Side-chain swaps in an antibody against respiratory nitrate reductase 2 beta chain

The target was the bacterial respiratory nitrate reductase 2 beta chain, or a domain of it: MYSKKIVIRYTPDIVQQPIICQLVKQYDLVFNILKARIFPRREGVIVLELNGLKENFDNGINFLKKMGLQVEPLSKSVSQNIDKCVHCGACTAFCPTGALSFEKQTQKVLFDPEKCNGCEICVSACPVRAMEINLL

The starting antibody Fv, numbered sequentially along each chain, was: VH: EVQLVESGGGLVQPGGSLRLSCAASGFTFSKSDMHWVRQAPGKGLEWVASILIPPNYTSYADSVKGRFTISADTSKNTAYLQMNSLRAEDTAVYYCARRNLGVDPFSDYLAYWGQGTLVTVSS VL: DIQMTQSPSSLSASVGDRVTITCRASQSIRDYLAWYQQKPGKAPKLLIYSADKLQSGVPSRFSGSRSGTDFTLTISSLQPEDFATYYCQQALGGNNPITFGQGTKVEIK

The two are predicted to dock like this:
Amino acid sequence: MYSKKIVIRYTPDIVQQPIICQLVKQYDLVFNILKARIFPRREGVIVLELNGLKENFDNGINFLKKMGLQVEPLSKSVSQNIDKCVHCGACTAFCPTGALSFEKQTQKVLFDPEKCNGCEICVSACPVRAMEINLL
Amino acid sequence: EVQLVESGGGLVQPGGSLRLSCAASGFTFSKSDMHWVRQAPGKGLEWVASILIPPNYTSYADSVKGRFTISADTSKNTAYLQMNSLRAEDTAVYYCARRNLGVDPFSDYLAYWGQGTLVTVSS
Amino acid sequence: DIQMTQSPSSLSASVGDRVTITCRASQSIRDYLAWYQQKPGKAPKLLIYSADKLQSGVPSRFSGSRSGTDFTLTISSLQPEDFATYYCQQALGGNNPITFGQGTKVEIK
Repeated sequence: MYSKKIVIRYTPDIVQQPIICQLVKQYDLVFNILKARIFPRREGVIVLELNGLKENFDNGINFLKKMGLQVEPLSKSVSQNIDKCVHCGACTAFCPTGALSFEKQTQKVLFDPEKCNGCEICVSACPVRAMEINLL
Repeated sequence: EVQLVESGGGLVQPGGSLRLSCAASGFTFSKSDMHWVRQAPGKGLEWVASILIPPNYTSYADSVKGRFTISADTSKNTAYLQMNSLRAEDTAVYYCARRNLGVDPFSDYLAYWGQGTLVTVSS
Repeated sequence: DIQMTQSPSSLSASVGDRVTITCRASQSIRDYLAWYQQKPGKAPKLLIYSADKLQSGVPSRFSGSRSGTDFTLTISSLQPEDFATYYCQQALGGNNPITFGQGTKVEIK
């Protein structure tokens, strides 16, 4: 069973279409909404976690792209600037998924973008602004 | 092993028609994408057409819109490029290609290519 | 359409040389860029995807990098089998047509 977090960005003209329903029905995928910002007159974003067979996931992504949506893995929208990070650990207290964690042996902050759910709490929590999350 | 084999190229007069075939094996053709890319003698690569096999969405380069039609026959695992109203500038080697969806479904990297078939349009 | 401007158009190099080829996108394509190698009479072969990721079976002397809209293919130590033409391709996808750079021919000095 394959699982992946994706970011879907779309325009107001596309938001009125039942794209998530079509994705689920046509490709036998199960989803959780991790974040959604939907606006009637401007670009919106949905972060989904999709679960299903890898082949169905791959074909579902193709479907979304052909509908005219910008689709990418969530991990490409999140990053840690290692050069700025001073390893203070403040962000690890706020990360709900453990994507930011403190390694006891090295006393360094580690970031696993595959665990990130896009909540953005760490962006404001970092005193040196080492965390970059760009969903829109 | 993914294999793509083009056929149907040849010599044709301007205004004529040809149909190219791309026989595919080694993947689930009924849930795939197919692309045609051409290369004029001594020139670079030019994308021509694409099909996404469900739901049979097609797209075309401006240079061939209205003249070329991409299609697929899932019972034969074959994609086609019907080329009508051929012009001298359509002379090229035509490749079929596909993405490796298993590696990166988010982008249009062409991981698998056929050997190409030559189309010559001259009088 | 997204235009890909590739340079140089040709270069001459010796076996063992470090070779660098650049490609510039007319707009942001993030890291959705591929590099291909094409030998005379053969189909293109994918070398690099996602700007810097090596395709399976491609020698480690090939590498890719990105700075903004500028992309670089590097061959760290040129081998006799590397004499070919190299193309970049934007792979942003969606409603963007596939576009290629015009190619760089690498010749033996």

All structures and binding effects described here were computed, and none was measured.

The first step paired light Tyr32→Phe with light Gly94→Phe, and was predicted to hurt binding badly. Tyr32 had rested against target Lys76, while Gly94 had grazed target Lys65. The variant could not be placed reliably, so its contacts were unknown. A ring replacing glycine may have crowded the interface, but the swaps were not separated here.

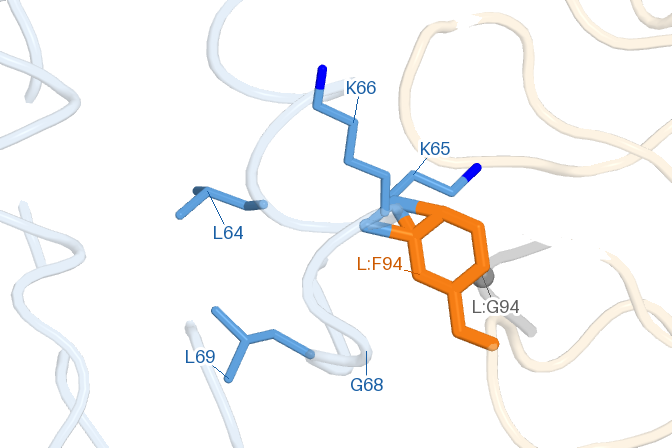
Light Gly94→Phe near target Lys65 and Gly68, with the old residue in gray, the new one in orange and the target's residues in blue. Each close-up shows one of several predicted models, with close polar atoms joined by dashes; the description keeps to bonds found in a majority of the models.

Edited by light Tyr32→Phe alone, the antibody was expected to bind less strongly. Its position on the target was again uncertain. Phenylalanine keeps the ring but lacks the hydroxyl, so this spot beside target Lys76 may have preferred some polarity. The milder loss suggested that Gly94→Phe had added damage of its own.

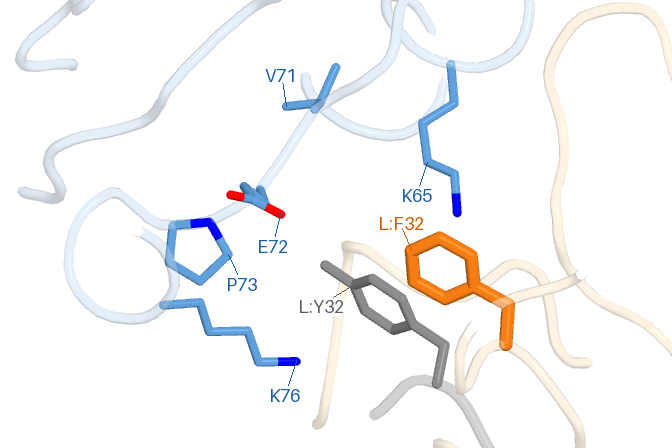
Light Tyr32→Phe, shown with target Glu72, Pro73 and Lys76.

Carrying heavy Pro105→Leu and light Tyr32→Leu, the antibody was predicted to bind far worse than the working design. Pro105, in CDR-H3, had sat against Phe57, Asp58 and Ile61 of a target helix. No dependable model of the new complex emerged. Losing proline's rigidity could have loosened the loop, and light position 32 had again lost its polar group, so either swap could have been responsible.

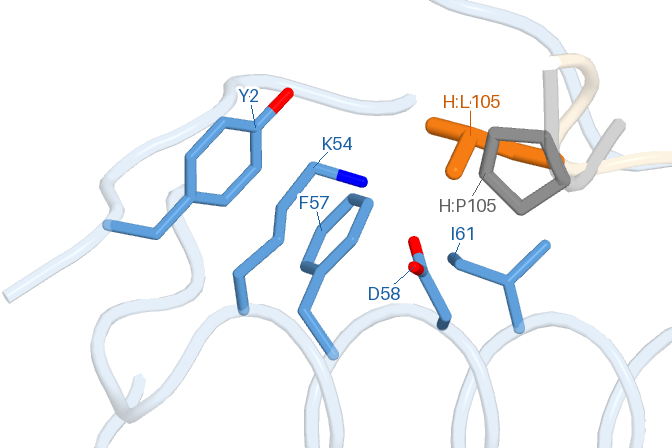
Heavy Pro105→Leu beside target Phe57, Asp58 and Ile61.

Computationally, the heavy Arg99→Leu variant bound favorably compared with the working design, and replaced it. Arginine had packed and hydrogen-bonded against target Asn62, which leucine only brushed. However, target Lys65 gained a salt bridge with heavy Asp108 and a hydrogen bond with the heavy Pro105 backbone, while losing its bond to the light Leu92 backbone. Heavy Lys31 also bonded to target Asn56. Removing a positive charge may have let Lys65 settle against CDR-H3, a reminder that giving up a direct contact can benefit its neighbors.

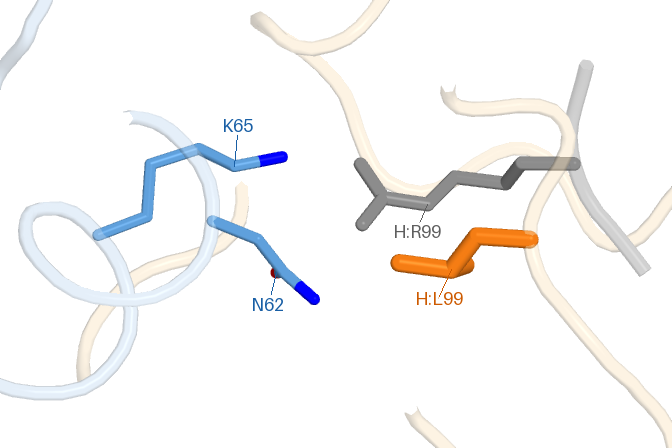
Heavy Arg99→Leu with target Asn62 and Lys65.

Against this new working design, a variant with heavy Asp33→Thr, Tyr57→Arg and Leu99→Tyr lost on predicted affinity. Thr33 hydrogen-bonded to target Asn62, and Tyr99 packed there while bonding to target Asn59. Position 57 shifted from target Lys66 to Met67. Meanwhile, heavy Leu101 left Asn62, and heavy Lys31 and Pro54 lost their bonds to target Asn56 and Tyr27. The new contacts apparently did not pay for these changes, and arginine near Lys66 may have been repelled, though no swap was isolated.

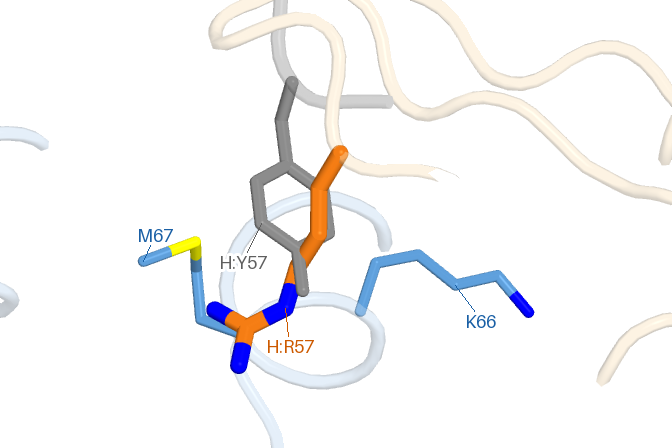
Heavy Tyr57→Arg near target Lys66 and Met67.

With heavy Leu101→Tyr and light Arg30→Tyr, the modelled interaction was much weaker than the working design's. Leu101 had lain against target Asp58 and Asn62, and Arg30 had formed a salt bridge with target Glu72, despite the like charge of target Arg9 nearby. The variant found no trustworthy fit. Tyrosine could not supply Arg30's charge and may have been too bulky at position 101.

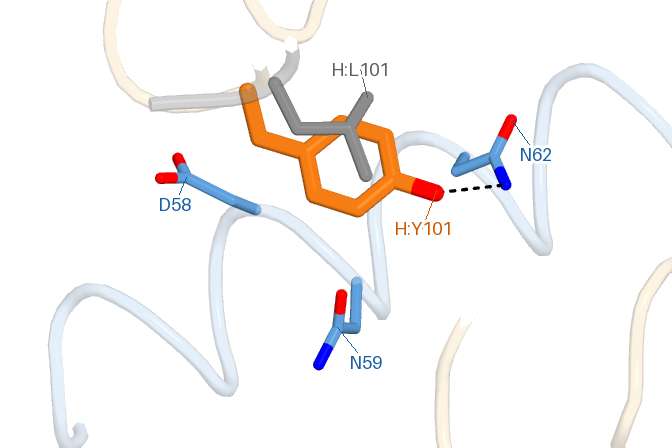
Heavy Leu101→Tyr with target Asp58, Asn59 and Asn62.

The next step combined heavy Thr28→Ser and Tyr57→Phe, which left predicted binding about the same, so neither was kept. Ser28 dropped threonine's hydrogen bond to target Glu55, Phe57 leaned on target Lys66 as tyrosine had, and heavy Lys31 gained packing on target Tyr27 and Asn59. Unless the effects cancelled, neither that bond nor the tyrosine hydroxyl mattered much.

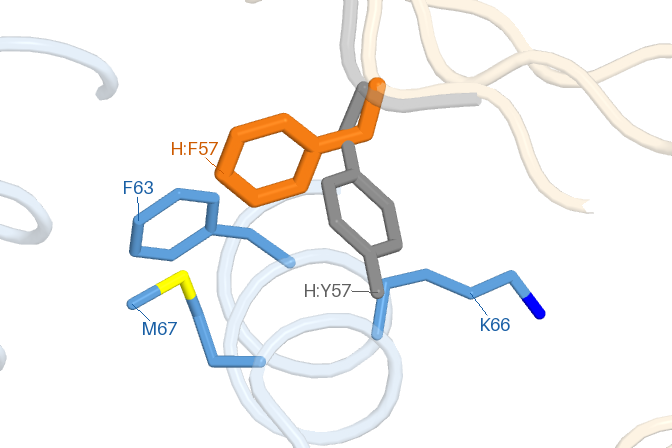
Heavy Tyr57→Phe beside target Phe63, Lys66 and Met67.

Given heavy Leu101→Asn, the antibody was expected to bind less strongly. Asparagine still packed on target Asp58 but no longer on Asn62, and the salt bridge from heavy Asp108 to target Lys66 disappeared. A new bond from heavy Asp33 to Asn62 did not rescue it. Leucine probably covered this stretch of helix better, since even polar residues offer carbon atoms to pack against.

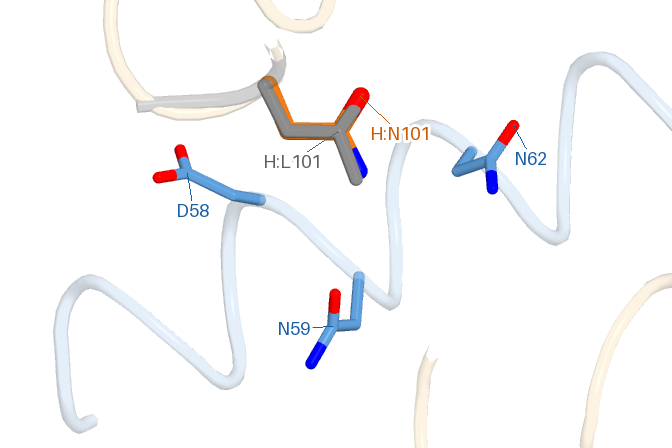
Heavy Leu101→Asn with target Asp58, Asn59 and Asn62.

Carrying light Asp31→Asn, the antibody bound worse than the working design in the prediction. The swap preserved shape but removed the charge, and the salt bridge to target Lys76 went with it. Light Tyr32 also lost a hydrogen bond to target Glu72, and heavy Phe106 came off target Phe57, although other heavy-chain contacts formed. The charge may have helped hold this side of the interface in place.

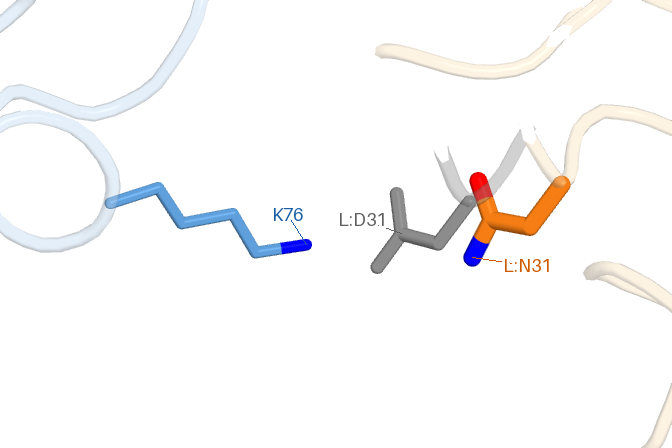
Light Asp31→Asn and target Lys76.

Computationally, the variant with heavy Gly102→Pro, heavy Val103→Leu and light Asp52→Ser bound comparably to the working design, which stayed. Proline has no backbone NH to donate, and glycine's backbone bond to target Lys54 gave way to glancing contact with Lys54 and Asp58. The other swapped positions had no lasting contact before or after. That bond therefore seemed dispensable.

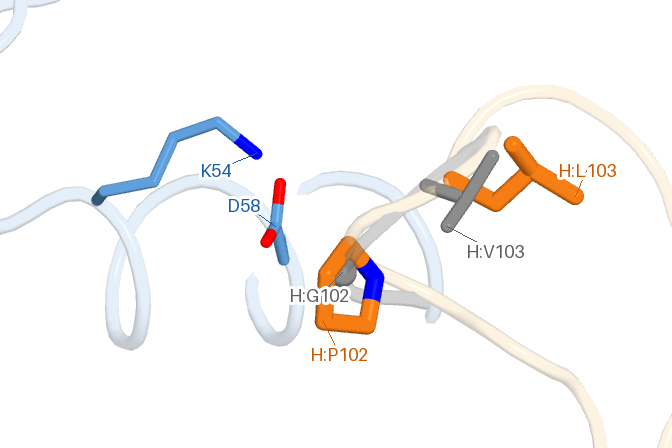
Heavy Gly102→Pro and Val103→Leu near target Lys54 and Asp58.

Against the working design, the heavy Pro54→Lys and Val103→Leu variant won on predicted affinity, and both swaps were carried forward. Lys54 only skimmed target Tyr27, to which the proline backbone had bonded, and Leu103 stayed clear of the target. Heavy Asp33 gained a hydrogen bond to target Asn62, while heavy Thr28 and Lys31 lost theirs to target Glu55, Asn56 and Asn59. These contacts did not readily explain the gain, and neither swap was tested alone.

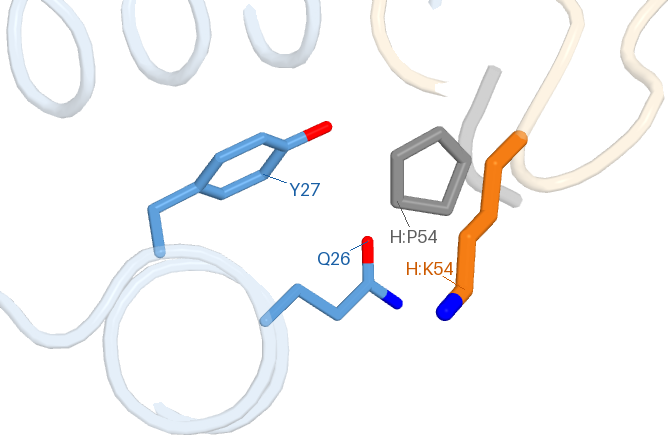
Heavy Pro54→Lys near target Gln26 and Tyr27.

With heavy Lys31→Thr, light Arg30→Lys and light Tyr32→Asp, the modelled interaction roughly matched that of the working design, and the swaps were set aside. Heavy position 31 remained marginal. Light Lys30 preserved the salt bridge to target Glu72, suggesting that either positive residue could serve. Asp32 gave up tyrosine's packing and hydrogen bond on Glu72, and light Asp31 lost its bridge to target Lys76, so neither contact appeared essential in this combination.

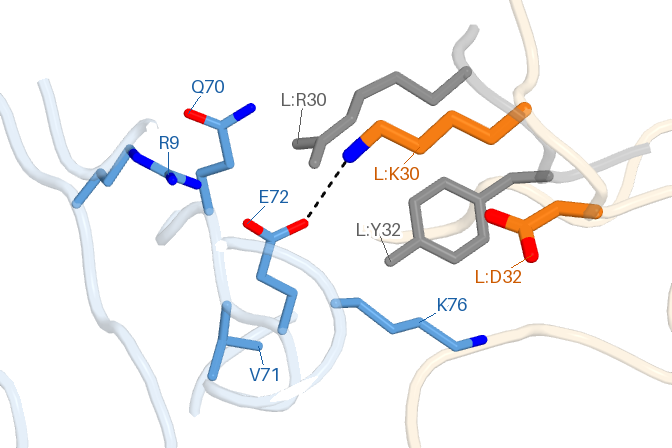
Light Arg30→Lys and Tyr32→Asp with target Arg9, Glu72 and Lys76.

Another step brought together heavy Tyr57→Val, light Tyr32→Asn and light Gln55→Leu. It was predicted to help binding, and became the working design. Val57 made only slight contact with target Lys66 and Met67, where tyrosine had packed on Lys66. Asn32 let go of target Glu72, and light position 55 remained off the interface. With no new bond to point to, the gain was unexplained and belonged to the set as a whole, but neither tyrosine was indispensable.

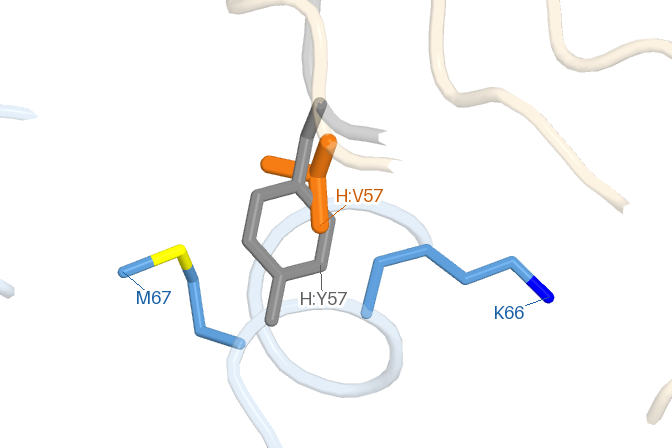
Heavy Tyr57→Val near target Lys66 and Met67.

Edited by heavy Leu52→Phe and Pro105→Ala, the antibody was expected to bind far less strongly. Phe52 kept target Lys66 but traded leucine's packing on target Phe63 for Asn62. Ala105 retained proline's contacts with target Asp58, Ile61 and Lys65. A poorer fit at position 52 or a floppier CDR-H3 could have caused the drop, which these similar contacts did little to reveal.

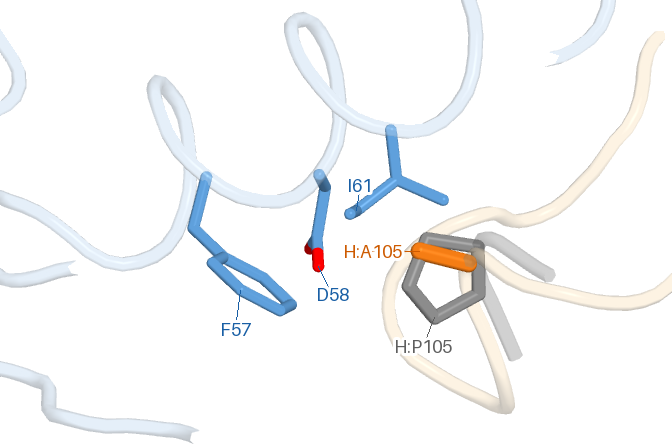
Heavy Pro105→Ala beside target Phe57, Asp58 and Ile61.

Carrying heavy Leu52→Tyr and Leu101→Gln, the antibody was predicted to bind much worse than the working design, and could not be positioned with confidence. Leu52 had nestled against target Phe63 and Lys66, and Leu101 against target Asp58 and Asn62. The result was consistent with both sites preferring a compact nonpolar side chain, without showing which mattered more.

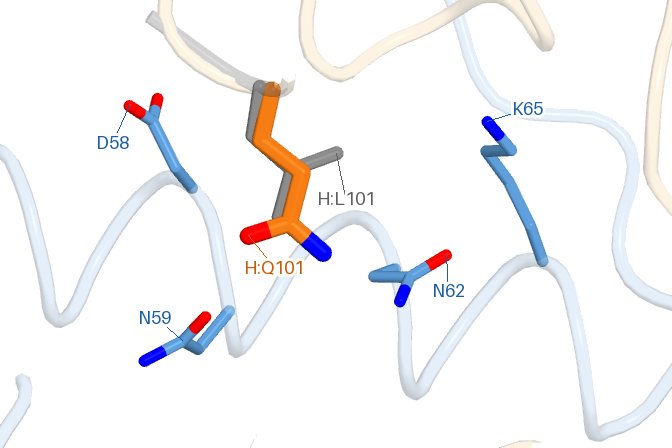
Heavy Leu101→Gln with target Asp58, Asn62 and Lys65.

The best design overall carried heavy Pro54→Lys, Tyr57→Val, Arg99→Leu and Val103→Leu, with light Tyr32→Asn and Gln55→Leu. Its interface was modelled confidently, and its predicted binding was far better than the start's. Its sequence was: VH: EVQLVESGGGLVQPGGSLRLSCAASGFTFSKSDMHWVRQAPGKGLEWVASILIKPNVTSYADSVKGRFTISADTSKNTAYLQMNSLRAEDTAVYYCARLNLGLDPFSDYLAYWGQGTLVTVSS VL: DIQMTQSPSSLSASVGDRVTITCRASQSIRDNLAWYQQKPGKAPKLLIYSADKLLSGVPSRFSGSRSGTDFTLTISSLQPEDFATYYCQQALGGNNPITFGQGTKVEIK

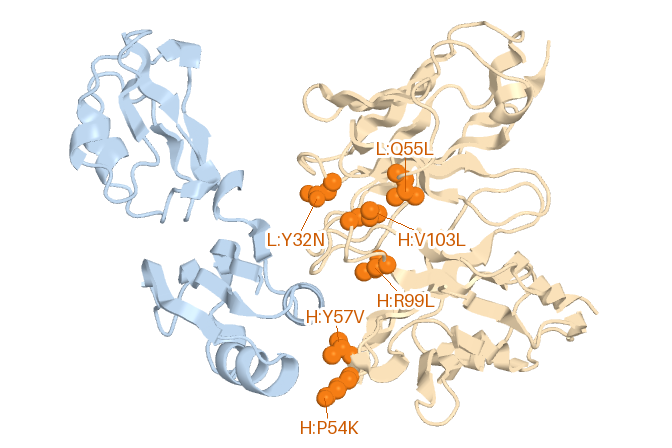
The whole final complex, with the target in pale blue, the antibody in pale orange and side chains that differ from the start as orange spheres.

The predictions favored a binder that covered the target helix from Phe57 to Lys66 with nonpolar side chains: heavy Leu52 and Pro55 on Phe63, Leu101 on Asp58 and Asn62, and Pro105 on Asp58 and Ile61. Heavy Phe106, never swapped, filled a patch formed by target Ile6, Phe57, Ile61, Val71, Glu72 and Pro73. Around this core, heavy Asp108 paired with target Lys65 and Lys66, the CDR-H3 backbone bonded to Lys65, heavy Asp33 bonded to target Asn62, and a positive residue at light position 30 met target Glu72.

The predictions also favored leucine over arginine at heavy position 99, and disfavored neutralizing light Asp31, although its salt bridge did not persist. Light position 32 tolerated small polar residues, whereas nonpolar ones appeared only in losing variants. Other changes to avoid, mostly judged from combined swaps, were rings at heavy 52, heavy 101 or light 94, amides at heavy 101, and replacing heavy Pro105.